Designing a small binder for a bacterial ester cyclase

A tyrosine juts from the start of a helix in this target, an ester cyclase from a Chloroflexota bacterium. Beside it runs an exposed strand edge, flanked by another helix and some greasy loops.

The target sequence: MMKRPRGGKGKRAFVSGCLWQSTNSPPRLGGLGHRYVESAGRGRTSNQWRIGAAMSDEETNKAAVRRYFEEVYVRGNVEFVREFFVPSSLLAGADESNARMMQHAYSHLEVTIDDLIAEGDTVATRVTFTATHSGPLFGYPATGKPAVLTALYLFRFVDGRVRTMIVEANFYGLLVNLGLLPTPGLQAT

The starting design, a 67-residue minibinder: MSDTQELRVTLGNNRLVARLNPGEAFLVLRSPLSASDEDDEDGEEKAKRFVEEAAEMIREAIERLRQ

In silico complex, binder last:
Amino acid sequence: MMKRPRGGKGKRAFVSGCLWQSTNSPPRLGGLGHRYVESAGRGRTSNQWRIGAAMSDEETNKAAVRRYFEEVYVRGNVEFVREFFVPSSLLAGADESNARMMQHAYSHLEVTIDDLIAEGDTVATRVTFTATHSGPLFGYPATGKPAVLTALYLFRFVDGRVRTMIVEANFYGLLVNLGLLPTPGLQAT
Amino acid sequence: MSDTQELRVTLGNNRLVARLNPGEAFLVLRSPLSASDEDDEDGEEKAKRFVEEAAEMIREAIERLRQ
């Protein structure tokens, strides 16, 4: 009686993702940060530190995901996208473009990792972005209001870098909070 | 004055589903991205278009759901 079966995951539950988006890229106002006490865990283990005992791939991948949110969104180091993903103009370029759009639309952007789990080469995480809506978003002017968005990410790693990223987010709460959509059942206008 | 509305839009790899009903309201965007095995000479331009399309889908959904 042992472990889990391996393989065969393609026919089971498959998490589909959606993505946050904003308008075109603006000047950078990344929250240069601070705010996150950096764990000593980097996305890669040092050779010297690994000789006696290696971290599991799952722990290494989770550390990489934590660093991704810290570097890209909290510190505004968008160039880290190129280290996080496998070399791919489409994948890394899209995430970089999205990160720059978020920097344009928001100020004081913070990320809370609400859940973070890993199995095999997959990391799933649920995160909450908070910010001030201080620039254009989806073609609408800034509102100055607090912005909150919860998103679910699925990352698939190959050799320590992400090859697939699926994002799914429900924008309803954010859009109601910003005054762009009505509350259901109160749509008399 | 607004009826219960459901909206489903697909543009490229982006998929948006929205519903505004009494008791059930959401606007969910799904954006899957994977690296290609091929060198993609147009990858940066495709990346920019992908992001612009997703943003436009949300904007259009807002406009439709307001009306």

The structures here are models, so every effect on binding is a prediction rather than a measurement.

The binder lays its third strand along target residues R163 to F171, ending by that tyrosine, Y172, while its helix covers the neighboring surface. Each mutant is built on the best design so far and compared with it.

1. What happens with L27S and I62T? Binder L27 rests against target F171 and Y172, with backbone hydrogen bonds to N170 and F171, while binder I62 meets target Y140, L175 and L180. Predicted binding is weaker. The binder shifts, S27 has no lasting contact, and T62 lies against target Y140, L175 and L181. Both side chains become smaller and more polar, probably a poor match for this greasy patch.

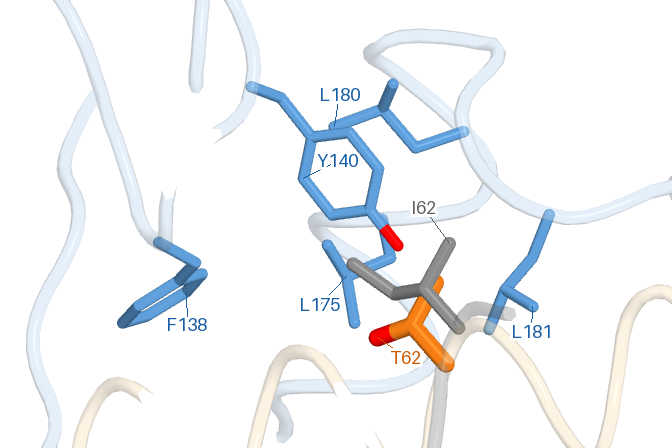
I62T near target Y140, L175, L180 and L181, with the old side chain gray, the new one orange and the target's residues blue. Dashes in these pictures mark polar contacts in a single prediction; the description keeps to bonds found in a majority of the models.

2. How about L20F with S34P? Binder L20 touches target Y172, and binder S34 hydrogen-bonds to target T164. Computed binding goes down sharply. F20 finds no steady partner, P34 loses the bond to T164, and the binder moves, breaking backbone bonds farther along the strand. Proline lacks both a hydroxyl and a backbone NH, so it may disrupt the pairing.

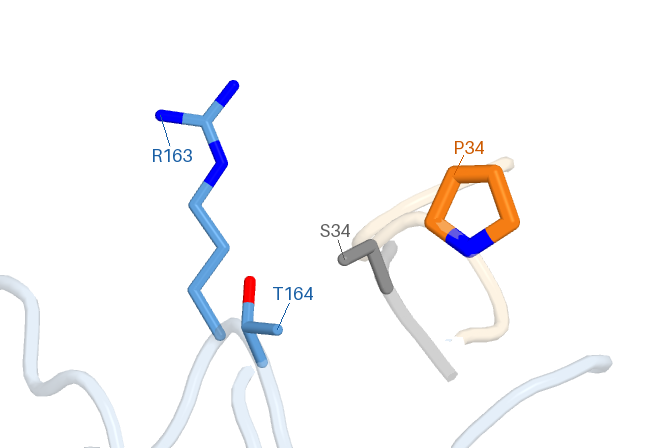
S34P beside target R163 and T164.

3. Can the binder take L27V and K48Q? L27 sits against the target's aromatic pair, F171 and Y172, whereas K48 only grazes target S97. The predicted effect is negative. Q48 remains peripheral, but V27 merely brushes Y172 and loses its backbone bonds as the binder shifts. Valine is hydrophobic too, so reach may matter as well as greasiness.

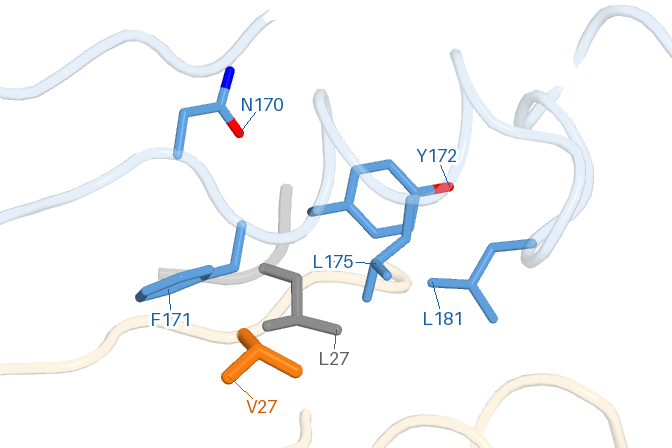
L27V near target N170, F171 and Y172.

4. What do M1Y and D37Y do? Both binder positions lie in loops, without steady contact with the target. The pair is computed to be strongly unfavorable. The model can no longer place the binder reliably, and the original contacts do not explain why.

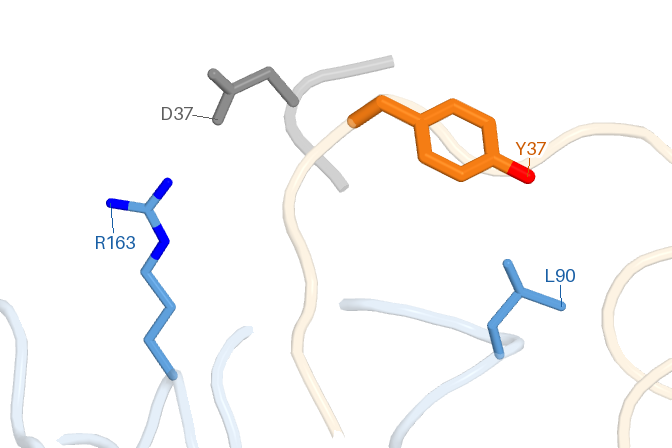
D37Y near target L90 and R163.

5. Where do L33N and E44V lead? Binder L33 leans on target L91 and pairs its backbone with M165, while binder E44 skims target S89. Predicted binding is much weaker, and no reliable docking emerges. Asparagine may be too polar for the spot beside L91, though E44V could contribute.

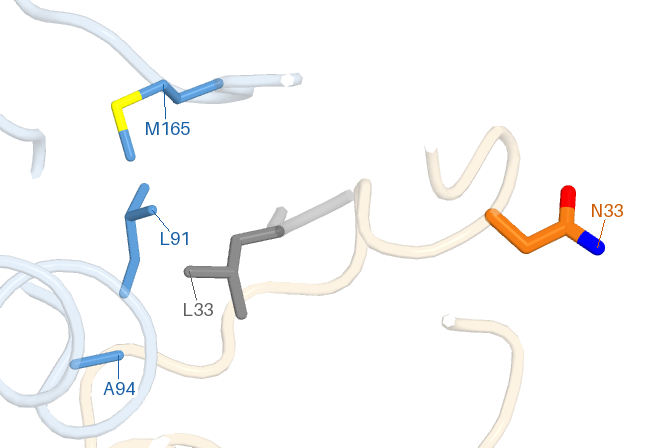
L33N laid onto the earlier design's pose, with target L91, A94 and M165.

6. What about L27A and A35Q? These sit at opposite ends of the paired stretch, binder L27 by target F171 and Y172, and binder A35 touching target L91 and backbone-bonded to R163. Computed binding falls a long way, leaving the binder's position uncertain. Alanine removes most of the leucine's surface, and glutamine may crowd the other end.

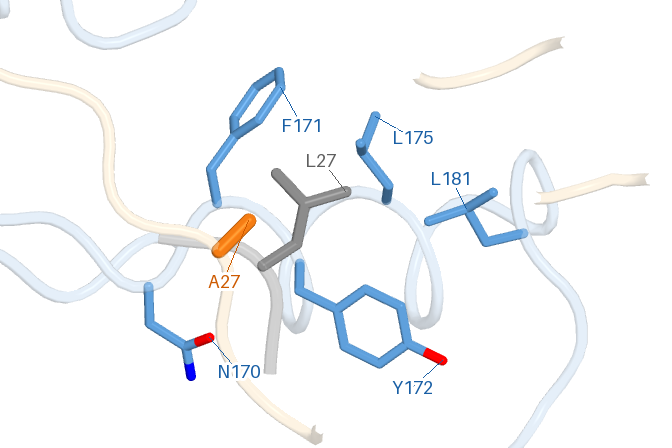
L27A with target N170, F171 and Y172.

7. How does V28T fare with A35L? Binder V28 lies over target E168 and N170, and A35 bonds to the backbone of target R163. The predicted effect is strongly negative. T28 hydrogen-bonds to E168 and L35 reaches target L90 and L91, but the binder moves and the R163 bond is lost. As with glutamine, a larger residue at 35 may be hard to fit while keeping the strands paired.

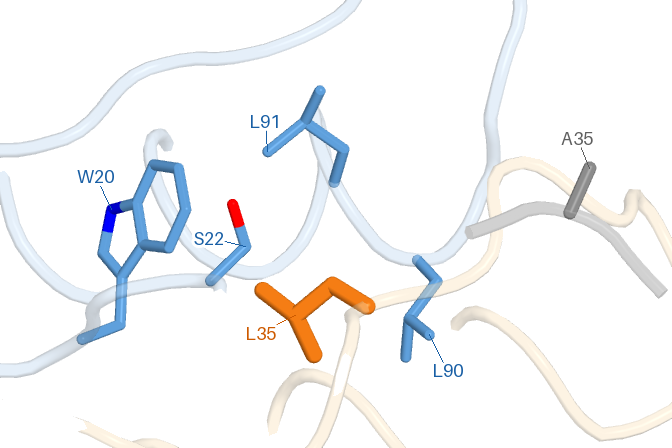
A35L with the old binder laid onto the new pose, near target W20, S22, L90 and L91.

8. What follows from F26I and L33R? Binder F26 has only glancing contact with target N170 and Y172, while L33 nestles against target L91. Predicted binding drops steeply, with no dependable model of the complex. Charged arginine, like asparagine before it, plausibly suits this hydrophobic spot poorly, although F26I is not tested alone.

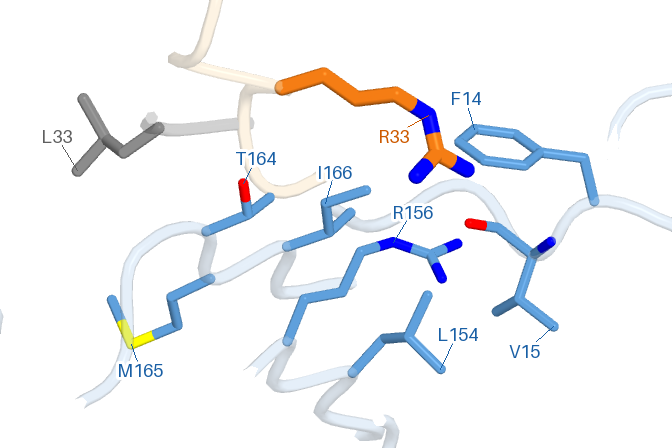
L33R laid onto the earlier design's pose, with target residues including T164, M165 and I166.

9. What comes of P32T and A55D? Binder P32 brushes target M165 and I166, and binder A55 just reaches target F138. Computed binding goes up, and both mutations are carried forward. T32 now rests on I166, and D55 meets target M101 and F138. Threonine suits a strand and restores the backbone NH that proline lacks, which may help. Aspartate adds reach but is an unexpected partner for greasy residues, and neither mutation can take sole credit.

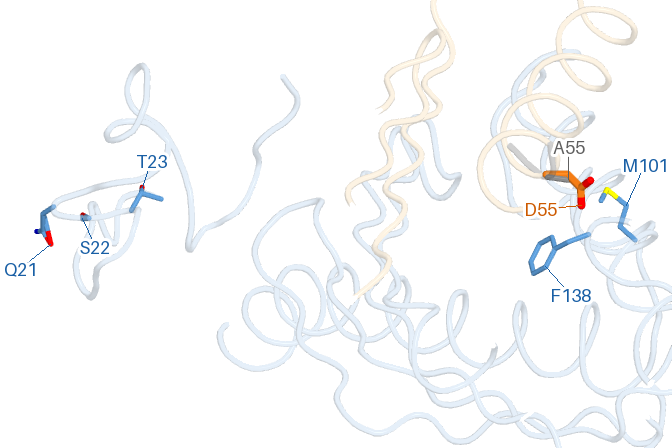
A55D near target M101 and F138.

10. What is the effect of N21G and A54K? Binder N21 grazes target P184, and A54, on the binder's helix, has no steady partner. The pair is computed to be favorable and joins the best design so far. G21 makes no lasting contact, while K54 hydrogen-bonds to target N98, and binder E38 gains bonds to target S88 and S89. Lysine's length probably lets it bridge a gap that alanine cannot, though the glycine may also contribute.

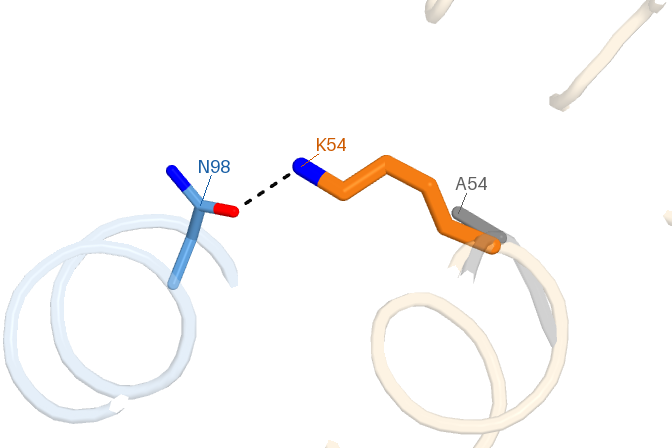
A54K and target N98.

11. Do F50D and K54R matter? Binder F50 touches target A94, and K54 bonds to target N98. Predicted binding is about the same, so neither is kept. D50 loses its contact, while R54 retains the bond and also lies against N98. Either long hydrogen-bond donor seems workable at 54, and F50 may be dispensable, unless the two effects cancel.

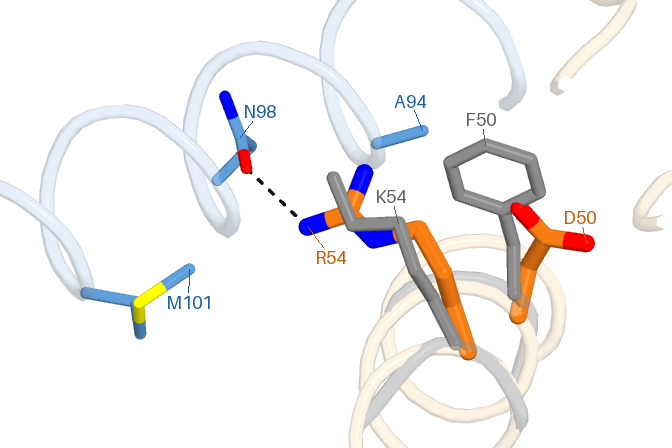
K54R and F50D with target A94, N98 and M101.

12. How do L27E and I62L play out? Binder L27 adjoins target Y172, and I62 sits among target Y140, L175 and L180. The computed effect is heavily negative, and the binder has no trustworthy placement. A charge beside the aromatic rings is the likelier culprit, but leucine's different branching could also matter at 62.

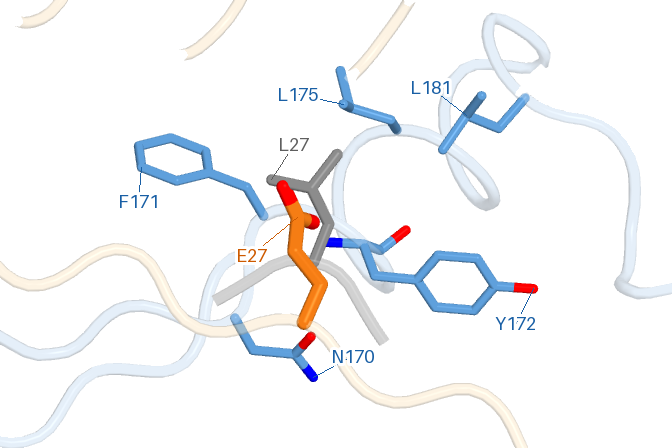
L27E near target F171, Y172, L175 and L181.

13. What about the neighbors L29M and R30P? Binder L29 touches target F171 and pairs with the backbone of A169, while binder R30 lies over target I166 and forms a salt bridge with E168. Computed binding goes far down. Both new residues make only faint contact, and the A169 bond and salt bridge vanish. A proline in mid-strand probably distorts the pairing, and flexible methionine may fill leucine's place less well.

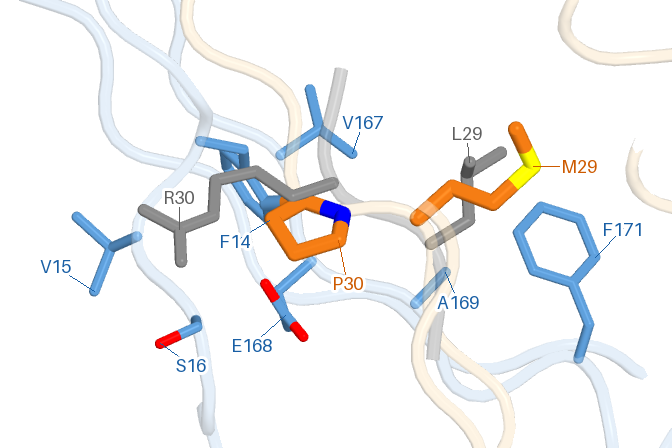
R30P and L29M with target V167, E168, A169 and F171.

14. What do S31E and I58T bring? Binder S31 pairs its backbone with target V167, and binder I58 sits against target F138 and F171. Predicted binding is far weaker. E31 and T58 keep those partners, yet the binder shifts and its L27 loses the bond to target N170. Glutamate may be too bulky, or threonine too polar for the two phenylalanines.

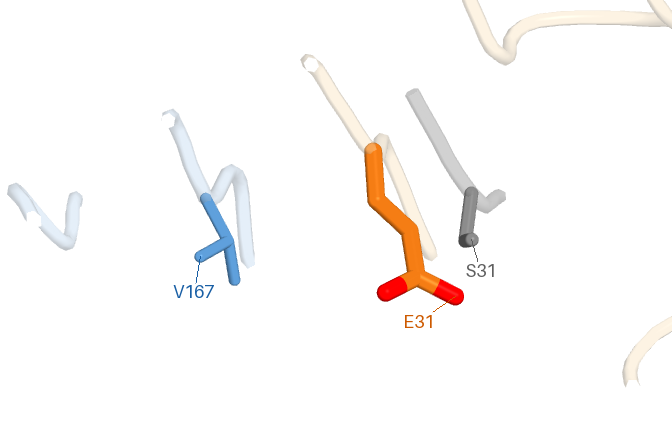
S31E beside target V167.

15. And S31N with F50Y? Binder S31 bonds to the backbone of target V167, and F50 touches target A94. This pair is computed to be unfavorable. Both contacts survive, though binder L65 loses target L181, so the local contacts explain little. With both larger replacements appearing in weaker designs, position 31 may prefer a small residue.

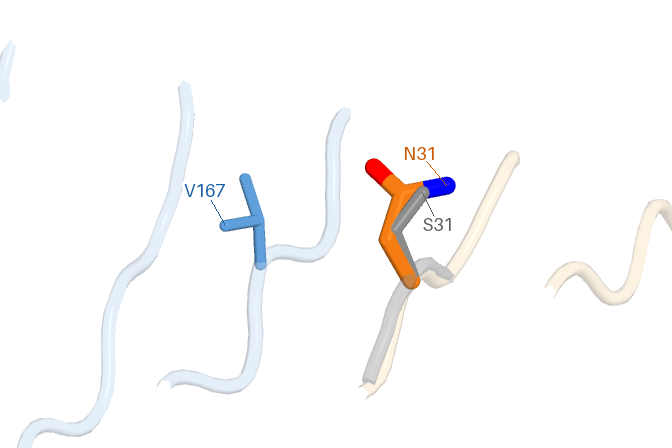
S31N beside target V167.

16. How does the binder respond to V28T and R30T? V28 covers target E168 and N170, and R30 makes the salt bridge to E168. Computed binding is essentially unchanged, and the mutations are dropped. T28 still touches E168, while T30 only brushes the target strand. The salt bridge therefore looks optional, which suggests that its loss does not explain mutant 13. Likewise, A35L becomes the main suspect in mutant 7.

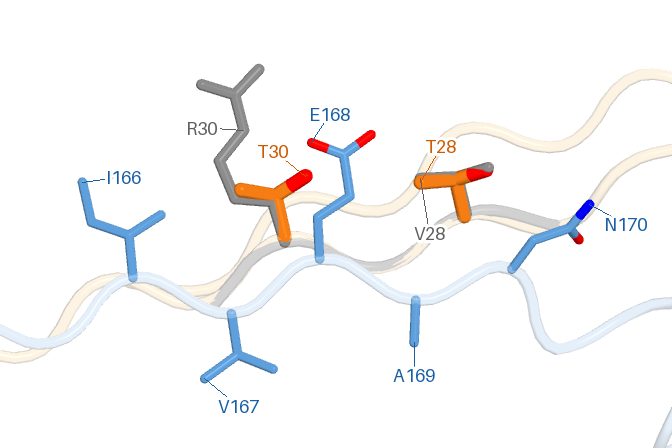
R30T and V28T along target I166 to N170.

17. What happens with L20R and K46R? Binder L20 touches target Y172 and P184, and binder K46 rests on target L90. The predicted effect is positive, and both are kept. R20 lies against target P182, R46 only skims L90, and binder V51 and L65 pick up target M101 and Y172. Other contacts are lost, so the cause is unclear, but a subtle resettling of the helix may contribute.

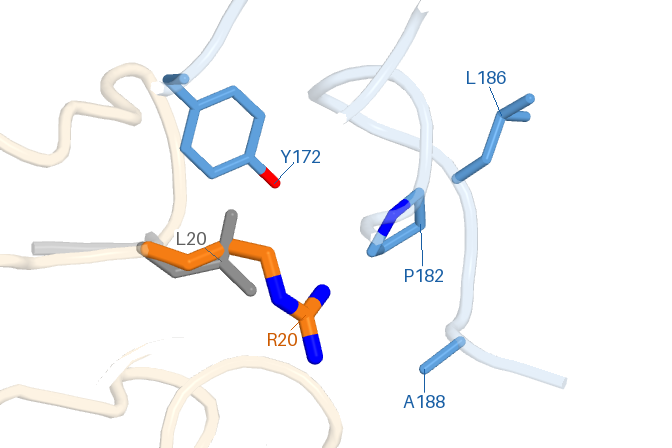
L20R with the old binder laid onto the new pose, near target Y172, P182, L186 and A188.

18. What do R15K and L33I change? Binder R15 has no steady target contact, while L33 touches target L91 and A94 and pairs with M165. Predicted binding holds about level, so neither is adopted. K15 stays out of contact, and I33 meets target L90 and L91 while keeping the backbone bond. Unlike asparagine or arginine, isoleucine preserves the hydrophobic character this position seems to need.

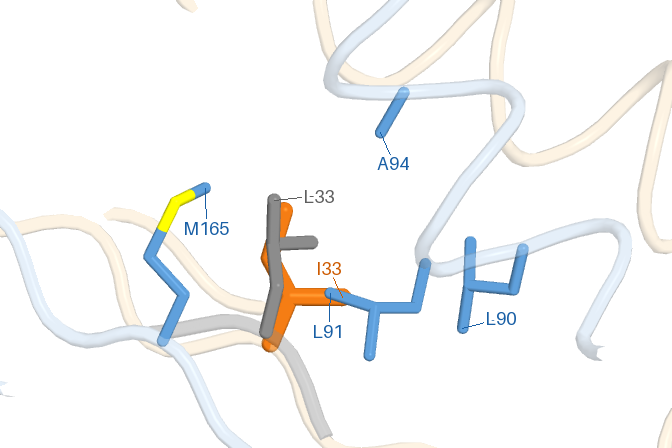
L33I with target L90, L91, A94 and M165.

The best design overall is mutant 17, carrying L20R, N21G, P32T, K46R, A54K and A55D. Its interface is modeled with confidence, and its predicted binding is far stronger than that of the starting design.

Its sequence: MSDTQELRVTLGNNRLVARRGPGEAFLVLRSTLSASDEDDEDGEERAKRFVEEKDEMIREAIERLRQ

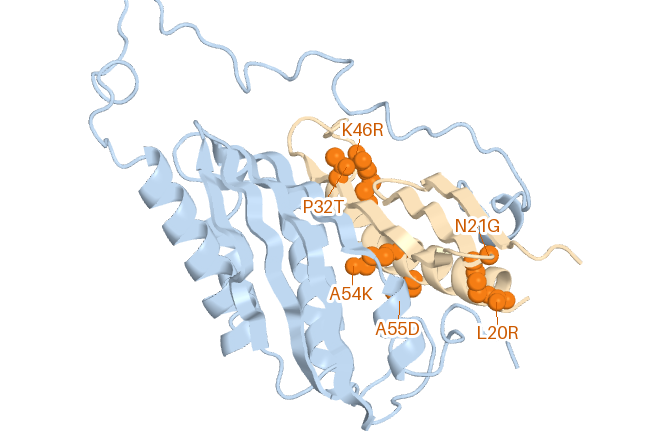
The final complex, with the target pale blue, the binder pale orange and side chains that differ from the start as orange spheres.

So what does this target want? Mutations always come in pairs here, so single-position preferences are inferences. Above all, the predictions favor an unbroken pairing between binder residues 27 to 35 and target R163 to F171. They favor leucine at binder position 27 beside target Y172, leucine at 29 against F171, and leucine or isoleucine at 33 against L91. Small residues fit best at 31 and 35, threonine suits 32, and serine at 34 supplies a hydrogen bond to target T164.

On the binder's helix, the predictions favor keeping isoleucines at 58 and 62 against the hydrophobic patch of target F138, Y140, F171 and L175, with lysine or arginine at 54 to reach target N98. Positions 28, 30 and 50 look more forgiving. They argue against prolines in the paired strand, shorter or charged residues at 27, polar ones at 33, and added bulk at 31 or 35.